The target is a carboxypeptidase regulatory-like domain-containing protein from Gimesia panareensis: MITMKKYYLLLILTCFTLLISSCSDSGPTRVPVKGRIVMGDDKPIFPGAIAFEPVAGSSFRASSLLYKEGDFDLRTYPHGQGVVPGKYKVVLSLGMGSPPELAKYSNTETTTLEVVVPDTGIESLELKLDEIMKTSQSPARFSRRRR

The starting design is an 82-residue minibinder: SILRERLERLKGEFRKRRGVPEEERIKVAIAFGALELLLNSPASPGLEDLKRDLREYLRRNREFFRRRFPELLELAERILAR

In silico complex, binder last:
Amino acid sequence: MITMKKYYLLLILTCFTLLISSCSDSGPTRVPVKGRIVMGDDKPIFPGAIAFEPVAGSSFRASSLLYKEGDFDLRTYPHGQGVVPGKYKVVLSLGMGSPPELAKYSNTETTTLEVVVPDTGIESLELKLDEIMKTSQSPARFSRRRR
Amino acid sequence: SILRERLERLKGEFRKRRGVPEEERIKVAIAFGALELLLNSPASPGLEDLKRDLREYLRRNREFFRRRFPELLELAERILAR
Repeated sequence: MITMKKYYLLLILTCFTLLISSCSDSGPTRVPVKGRIVMGDDKPIFPGAIAFEPVAGSSFRASSLLYKEGDFDLRTYPHGQGVVPGKYKVVLSLGMGSPPELAKYSNTETTTLEVVVPDTGIESLELKLDEIMKTSQSPARFSRRRR
Repeated sequence: SILRERLERLKGEFRKRRGVPEEERIKVAIAFGALELLLNSPASPGLEDLKRDLREYLRRNREFFRRRFPELLELAERILAR
């Protein structure tokens, strides 16, 4: 009983001090987004870089280098790791050029890769391009109640 | 743009090199991919963390780029200064 009241007061004080501390850095709240981008059965998409170009809910780009396993850890200026929650187009910049089947993902105007970043972040986002290509030929999700 | 034309020329020159070890191809390709992304970014709150990551990457591999591809290092510094 008494210990819970003490922790409640500590929590309030901690939240208050955190709010004061963040006044010196103007920037949006960011959530972690880490993952891999692959083609087919675990074939990593690398080397190069990846960017999340904002579509809705955010006005901030996020980016990462693409490492050996196709892995990325997105960062957003000026606060470093993380992504502002929202909807993004994904752009891939493969360093020696994209093979023909990946070429449309190299440009913001042609990419059909989209990700929605929730307020809780994404610890292990796996972008499977072969599955995404199949899904992009289907009608968009249309959540309507019928019957 | 002039910087995009230089980047494309350097990619073409590198593609002509033969016998390049895979580890070296990967180093150059990471740099090309990041530079391309930076050039395609409009002026606004941009990819400043990508710039920082690329600067650190080039710093870690400075002797490699200085010896094997100094033109890429020079171009990268111009793009990073934008």

The site is a face of target strands carrying Ala49, Ala51, Ser63, Leu65, Tyr67 and Ser93. Loops add hydrophobic Phe46, Pro47 and Met96, along with Arg61, Arg75 and Tyr77. Structures and outcomes here are all computed, with outcomes reflecting predicted interface quality, and none has been checked by experiment. Each variant is built on the best design so far, the incumbent, and compared with it.

Glu48Gln removes the charge from a binder residue in helix 3 that rests against target Tyr77. Predicted affinity is essentially unchanged, so the starting design stays. Glutamine meets the same ring, suggesting that this contact does not need a charge.

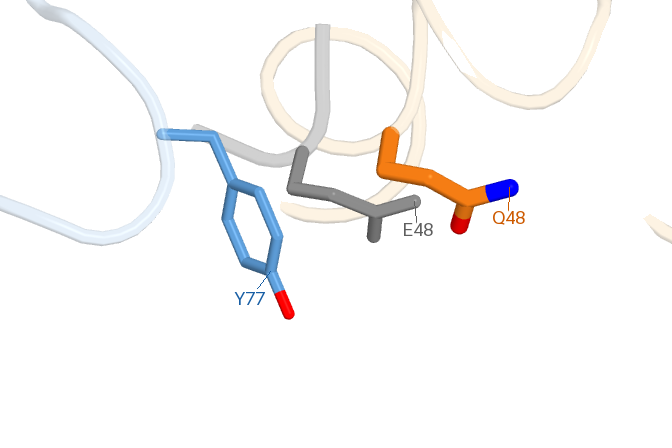
Glu48Gln beside target Tyr77, with the old side chain gray, the new one orange and target residues blue. The close-ups each come from a single predicted structure, whose polar contacts are dashed; the text counts only contacts that most of the models share.

Ala29Leu + Ala34Gln enlarges two residues in helix 2. The first sits against target Pro47 and Met96, while the second grazes target Ala49 and Leu65. The pair comes out behind in the prediction and is dropped. No reliable pose emerges; crowding is plausible, but neither swap can be blamed individually.

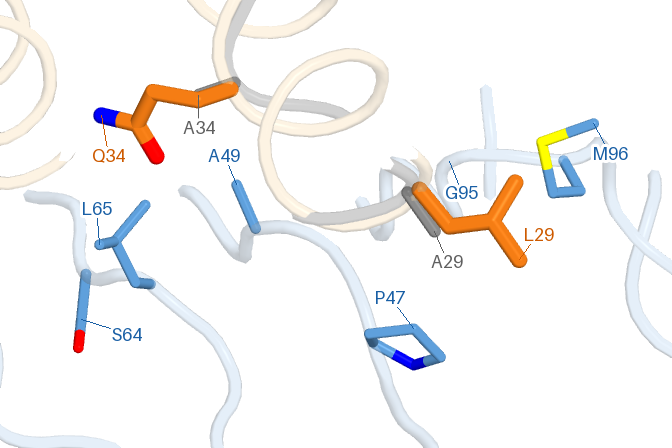
Ala29Leu + Ala34Gln laid onto the earlier design's pose, near target Pro47, Ala49, Leu65 and Met96.

Leu37Phe replaces the helix 2 leucine that lies on target Ala49, Ala51 and Ser93. Predicted affinity decreases, and leucine stays. The variant cannot be placed with confidence, so it is only an inference that a rigid ring fits this patch poorly.

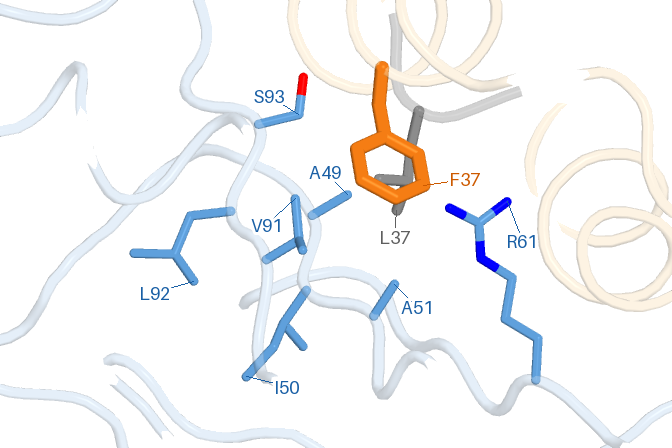
Leu37Phe with target Ala49, Ala51 and Ser93.

Asp49Ser changes a helix 3 residue that touches target Thr76 and Tyr77 and hydrogen-bonds to their backbone. The modelled interface improves, making this the incumbent. Serine bonds instead to target Ser63 and the backbone of Arg75, and also rests against that arginine. Its small hydroxyl probably suits these partners better than aspartate suited the old ones.

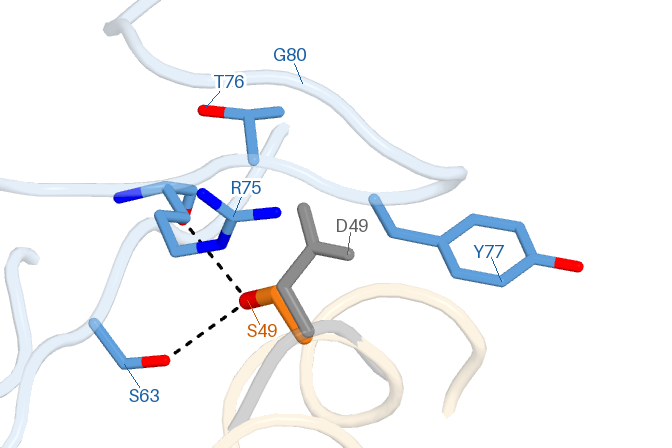
Asp49Ser among target Ser63, Arg75, Thr76 and Tyr77.

Leu50Val shortens a helix 3 side chain that only brushes target Ala49, Ser63 and Leu65. The result is a large predicted loss, and the swap is discarded. There is no dependable pose to explain it. Valine is less comfortable in a helix, so leucine may be supporting the binder's own shape.

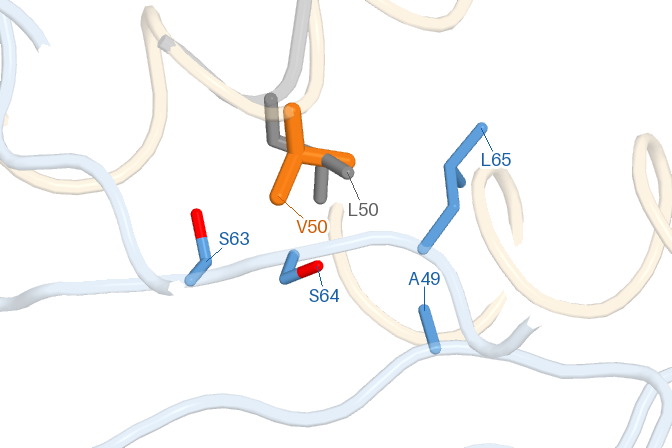
Leu50Val facing target Ala49, Ser63 and Leu65.

Lys11Met alters a helix 1 residue at the fringe of target Gly95 and Met96. The modelled interface deteriorates, so lysine is retained. Methionine skims only Gly95. Binder Glu36 gains a hydrogen bond to target Ser93, but binder Ile26 leaves target Phe46 and binder Ser49 loses its bond to the Arg75 backbone. The cost may lie in these distant changes.

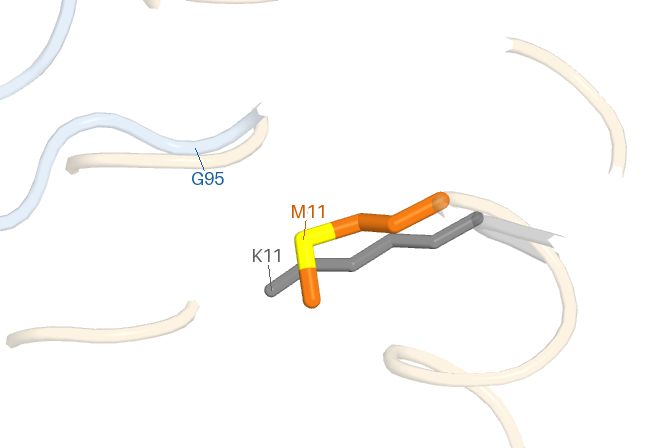
Lys11Met near target Gly95.

Glu36Leu + Leu47Tyr changes a helix 2 glutamate in marginal contact with target Ser93 and Leu94, and a helix 3 leucine lying against target Arg61. The prediction is about level, and neither swap is kept. Leucine at 36 hardly reaches Ser93, whereas the tyrosine touches target Ala51, Arg61 and Ser63 and hydrogen-bonds to target Glu53. Binder Lys11 settles on target Met96, while binder Leu37 loses target Ala49. The added contacts may be worth little, or the swaps may offset each other.

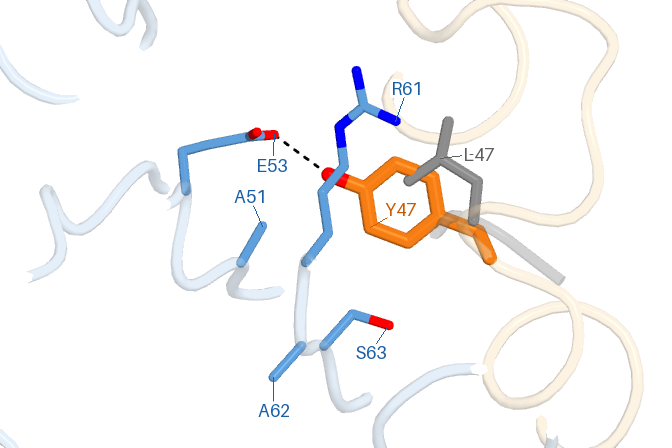
Leu47Tyr with target Ala51, Glu53, Arg61 and Ser63.

Ala29Gly removes the helix 2 methyl group that now touches target Pro47, Gly95 and Met96. Predicted affinity increases sharply, and this becomes the incumbent. Glycine has only faint contact with those residues and target Gly48, and binder Arg15 stops resting on Met96. The contacts alone do not explain the gain. Perhaps even a methyl keeps the helix from seating well, which would fit the earlier loss with leucine here.

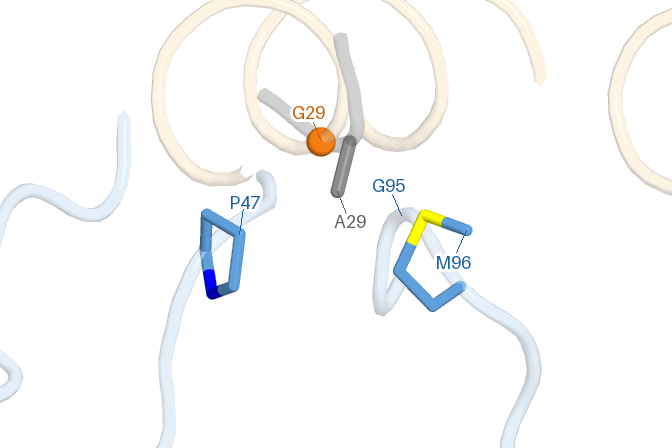
Ala29Gly beside target Pro47, Gly95 and Met96.

Arg52Glu reverses the charge of a helix 3 residue with no consistent target contact in the incumbent. It brings a predicted gain and is carried forward. Glutamate forms a salt bridge with target Arg75 and leans on Tyr77. The binder's arginine was close to Arg75 in the starting design, so attraction probably replaces some repulsion.

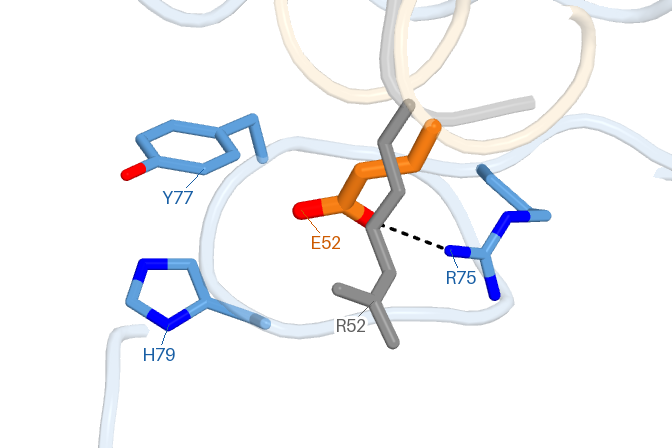
Arg52Glu with target Arg75, Tyr77 and His79.

Tyr57Phe takes the hydroxyl off a helix 3 ring that covers target Leu65 and Tyr67. Predicted affinity holds steady, and the incumbent keeps tyrosine. Phenylalanine makes the same contacts, so the ring seems to be the useful part.

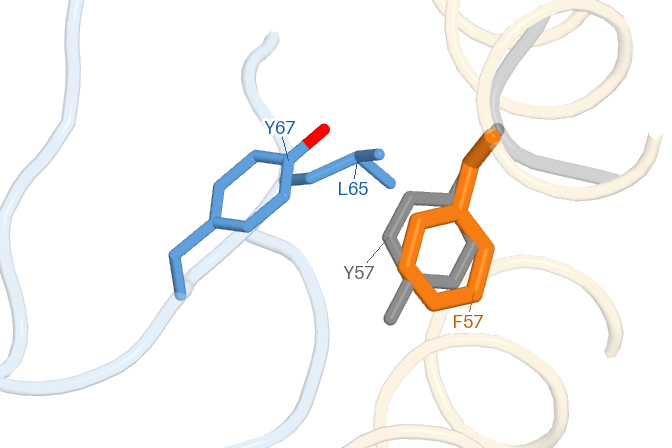
Tyr57Phe against target Leu65 and Tyr67.

Ser49Glu replaces the binder serine bonded to target Ser63 and the Arg75 backbone. The variant roughly ties in the prediction, leaving serine in place. Glutamate lies along target Arg75, Thr76 and Tyr77, with a salt bridge to Arg75 and a hydrogen bond to the Gly80 backbone. An acid is evidently tolerated, so aspartate's disadvantage may have been its shorter reach.

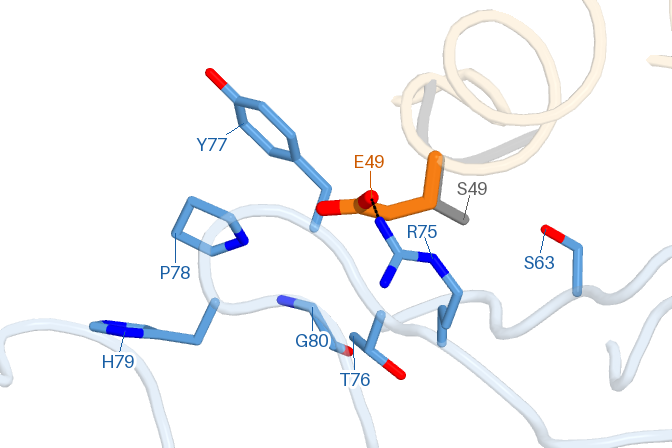
Ser49Glu among target Ser63, Arg75, Thr76, Tyr77 and Gly80.

Ile30Tyr puts a ring where a helix 2 isoleucine meets target Pro47, Leu65 and Tyr67. The modelled interface deteriorates badly, and the swap is rejected. Tyrosine keeps Pro47 and Tyr67 and bonds to the backbone of target Leu66, but gives up Leu65. Binder Asp53 and Tyr57 also lose Leu65, and Tyr57 loses Tyr67. The bulk seems to disrupt this hydrophobic cluster, outweighing new contacts elsewhere with target Val91, Ser93 and Met96.

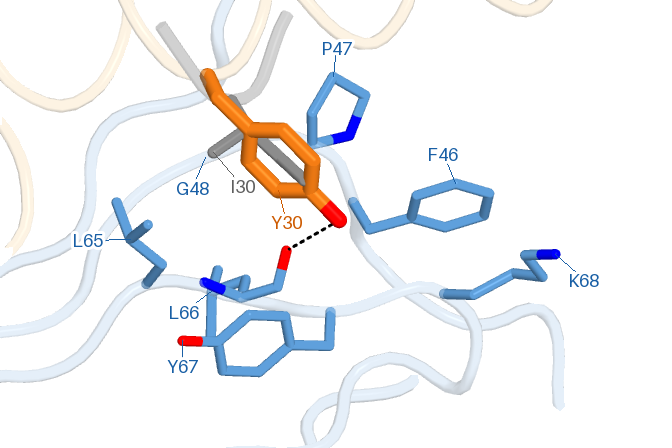
Ile30Tyr with target Pro47, Leu65, Leu66 and Tyr67.

Leu37Val trims the binder leucine now spanning target Ala49, Ile50, Ala51 and Ser93. It comes out far behind in the prediction and is not kept. Valine reaches only Ala49 and Ser93, and binder Tyr57 loses target Tyr67, although binder Glu36 gains a bond to Ser93. Taken with the phenylalanine result, this suggests that the patch needs leucine's particular length and shape.

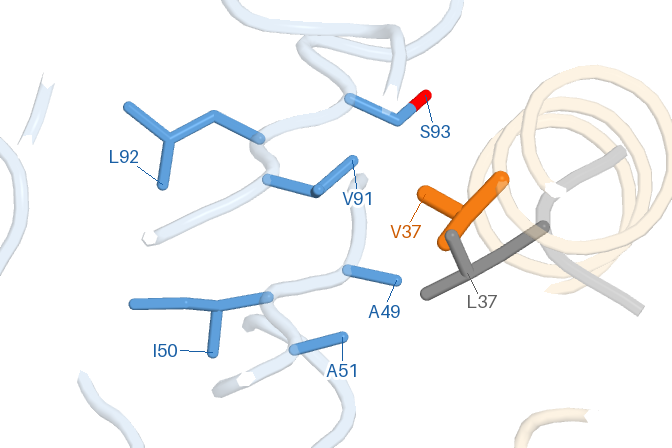
Leu37Val over target Ala49, Ile50, Ala51 and Ser93.

Asp53Thr changes a helix 3 aspartate that touches target Leu65 and forms a salt bridge with Arg75. Predicted affinity decreases, so aspartate stays. Threonine preserves the Leu65 contact, and binder Ser49 picks up target Thr76, but the salt bridge is gone. That missing charge pair is the likeliest cause.

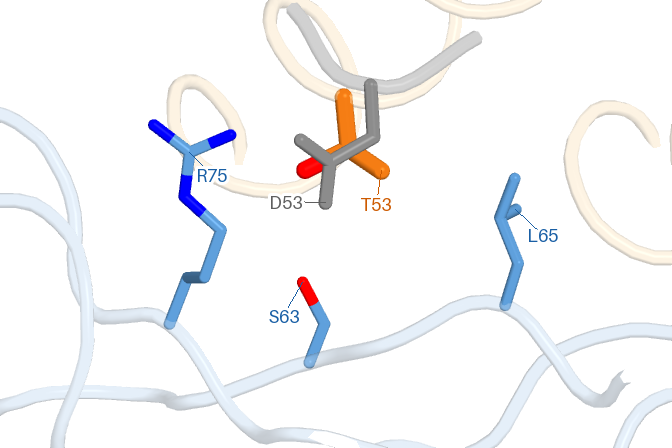
Asp53Thr near target Ser63, Leu65 and Arg75.

Ile30Asn exchanges the binder isoleucine on target Pro47, Leu65 and Tyr67 for a polar residue of similar size. A large predicted loss follows, and the incumbent stands. Asparagine holds Pro47 and hydrogen-bonds to the backbone of target Gly48, while binder Arg15 bonds to that of Met96. Position 30 no longer reaches Leu65 or Tyr67. As with tyrosine, hydrogen bonds appear to be a poor trade for hydrophobic fit.

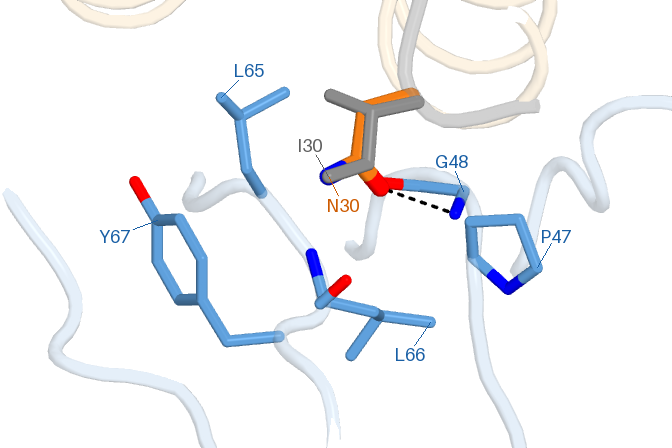
Ile30Asn with target Pro47, Gly48, Leu65 and Tyr67.

Leu47Lys introduces a positive charge where the binder's leucine rests on target Arg61. Predicted affinity decreases steeply, and the swap is dropped. Lysine makes scant contact with the arginine, probably because the like charges repel.

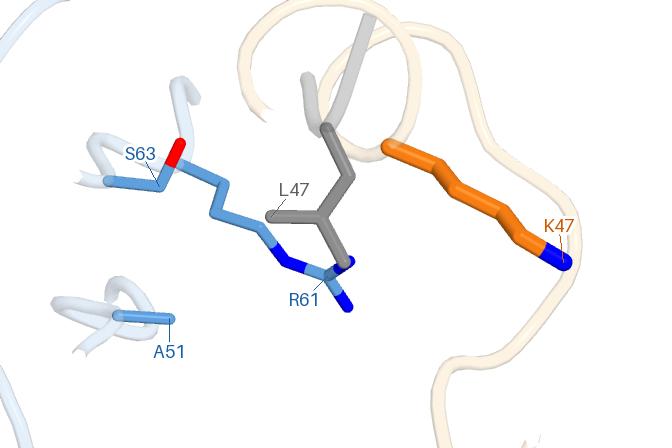
Leu47Lys beside target Ala51, Arg61 and Ser63.

Ile26Ala + Leu47Asn shrinks the helix 2 residue on target Phe46 and makes the one on target Arg61 polar but neutral. The pair comes out ahead in the prediction and becomes the incumbent. Alanine still touches Phe46, which binder Ile30 now reaches too, and binder Val28 meets target Met96. The asparagine and binder Ser41 both hydrogen-bond to Arg61, while binder Leu50 loses a backbone bond to target Ser63. Closer seating of helix 2 or better partners for the arginine could be responsible, but neither swap is tested alone.

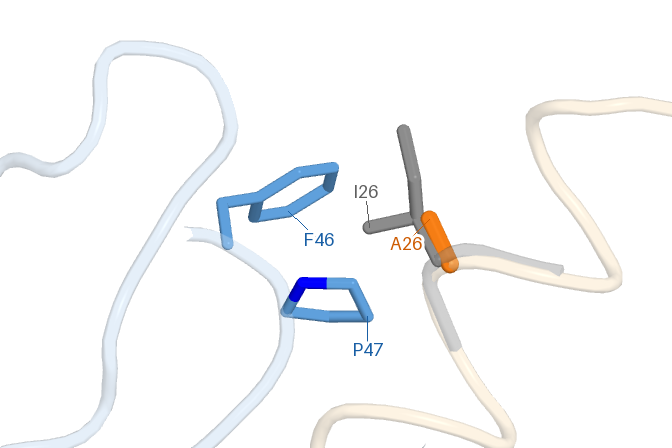
Ile26Ala with target Phe46 and Pro47.

Gly33Thr adds a side chain to the helix 2 glycine whose backbone hydrogen-bonds to target Ser93. The modelled interface deteriorates, and glycine remains. The pose shifts, with threonine against target Pro47 and new contacts to target Lys68, Met96 and Arg61. Binder Phe14 and Val28 come off Met96, and binder Ile30 off Pro47. There is probably no room for threonine in the original arrangement.

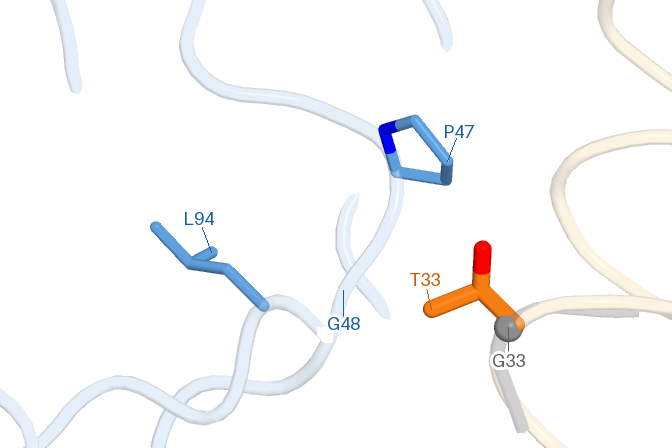
Gly33Thr near target Pro47, Gly48 and Leu94, with the old binder laid onto the new pose.

The best design overall carries Ile26Ala + Ala29Gly + Leu47Asn + Asp49Ser + Arg52Glu. It comes out far ahead of the start in the prediction, with a confidently modelled interface.

Its sequence is: SILRERLERLKGEFRKRRGVPEEERAKVGIAFGALELLLNSPASPGNESLKEDLREYLRRNREFFRRRFPELLELAERILAR

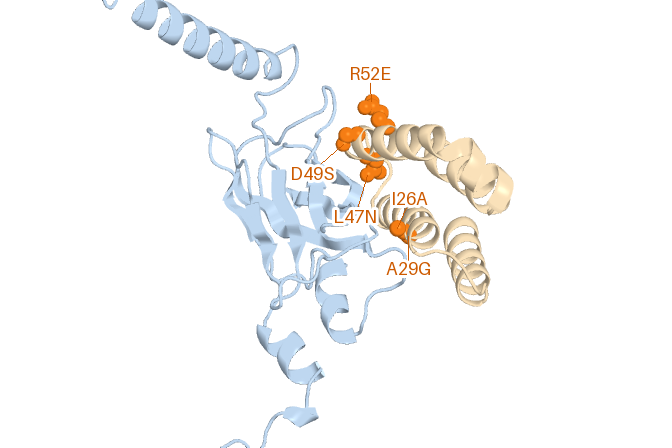
The whole final complex, with the target pale blue, the binder pale orange and side chains that differ from the start as orange spheres.

On binder helix 2, the predictions favor small residues beside closely fitted hydrophobic ones. That means glycine at 29 and 33, Ile30 against target Phe46, Pro47, Leu65 and Tyr67, and Leu37 over target Ala49, Ala51 and Ser93. Binder Phe14, Val28 and Phe32 gather around target Met96.

On helix 3, they favor acids at 52 and 53 for target Arg75, serine or glutamate at 49, leucine at 50, and tyrosine or phenylalanine at 57. Asparagine at 47, facing target Arg61, is favored in combination with alanine at 26. The changes to avoid are added bulk at 29 or 33, a ring or polar residue at 30, valine at 37 or 50, phenylalanine at 37, methionine at 11, and positive charge facing either of the two target arginines.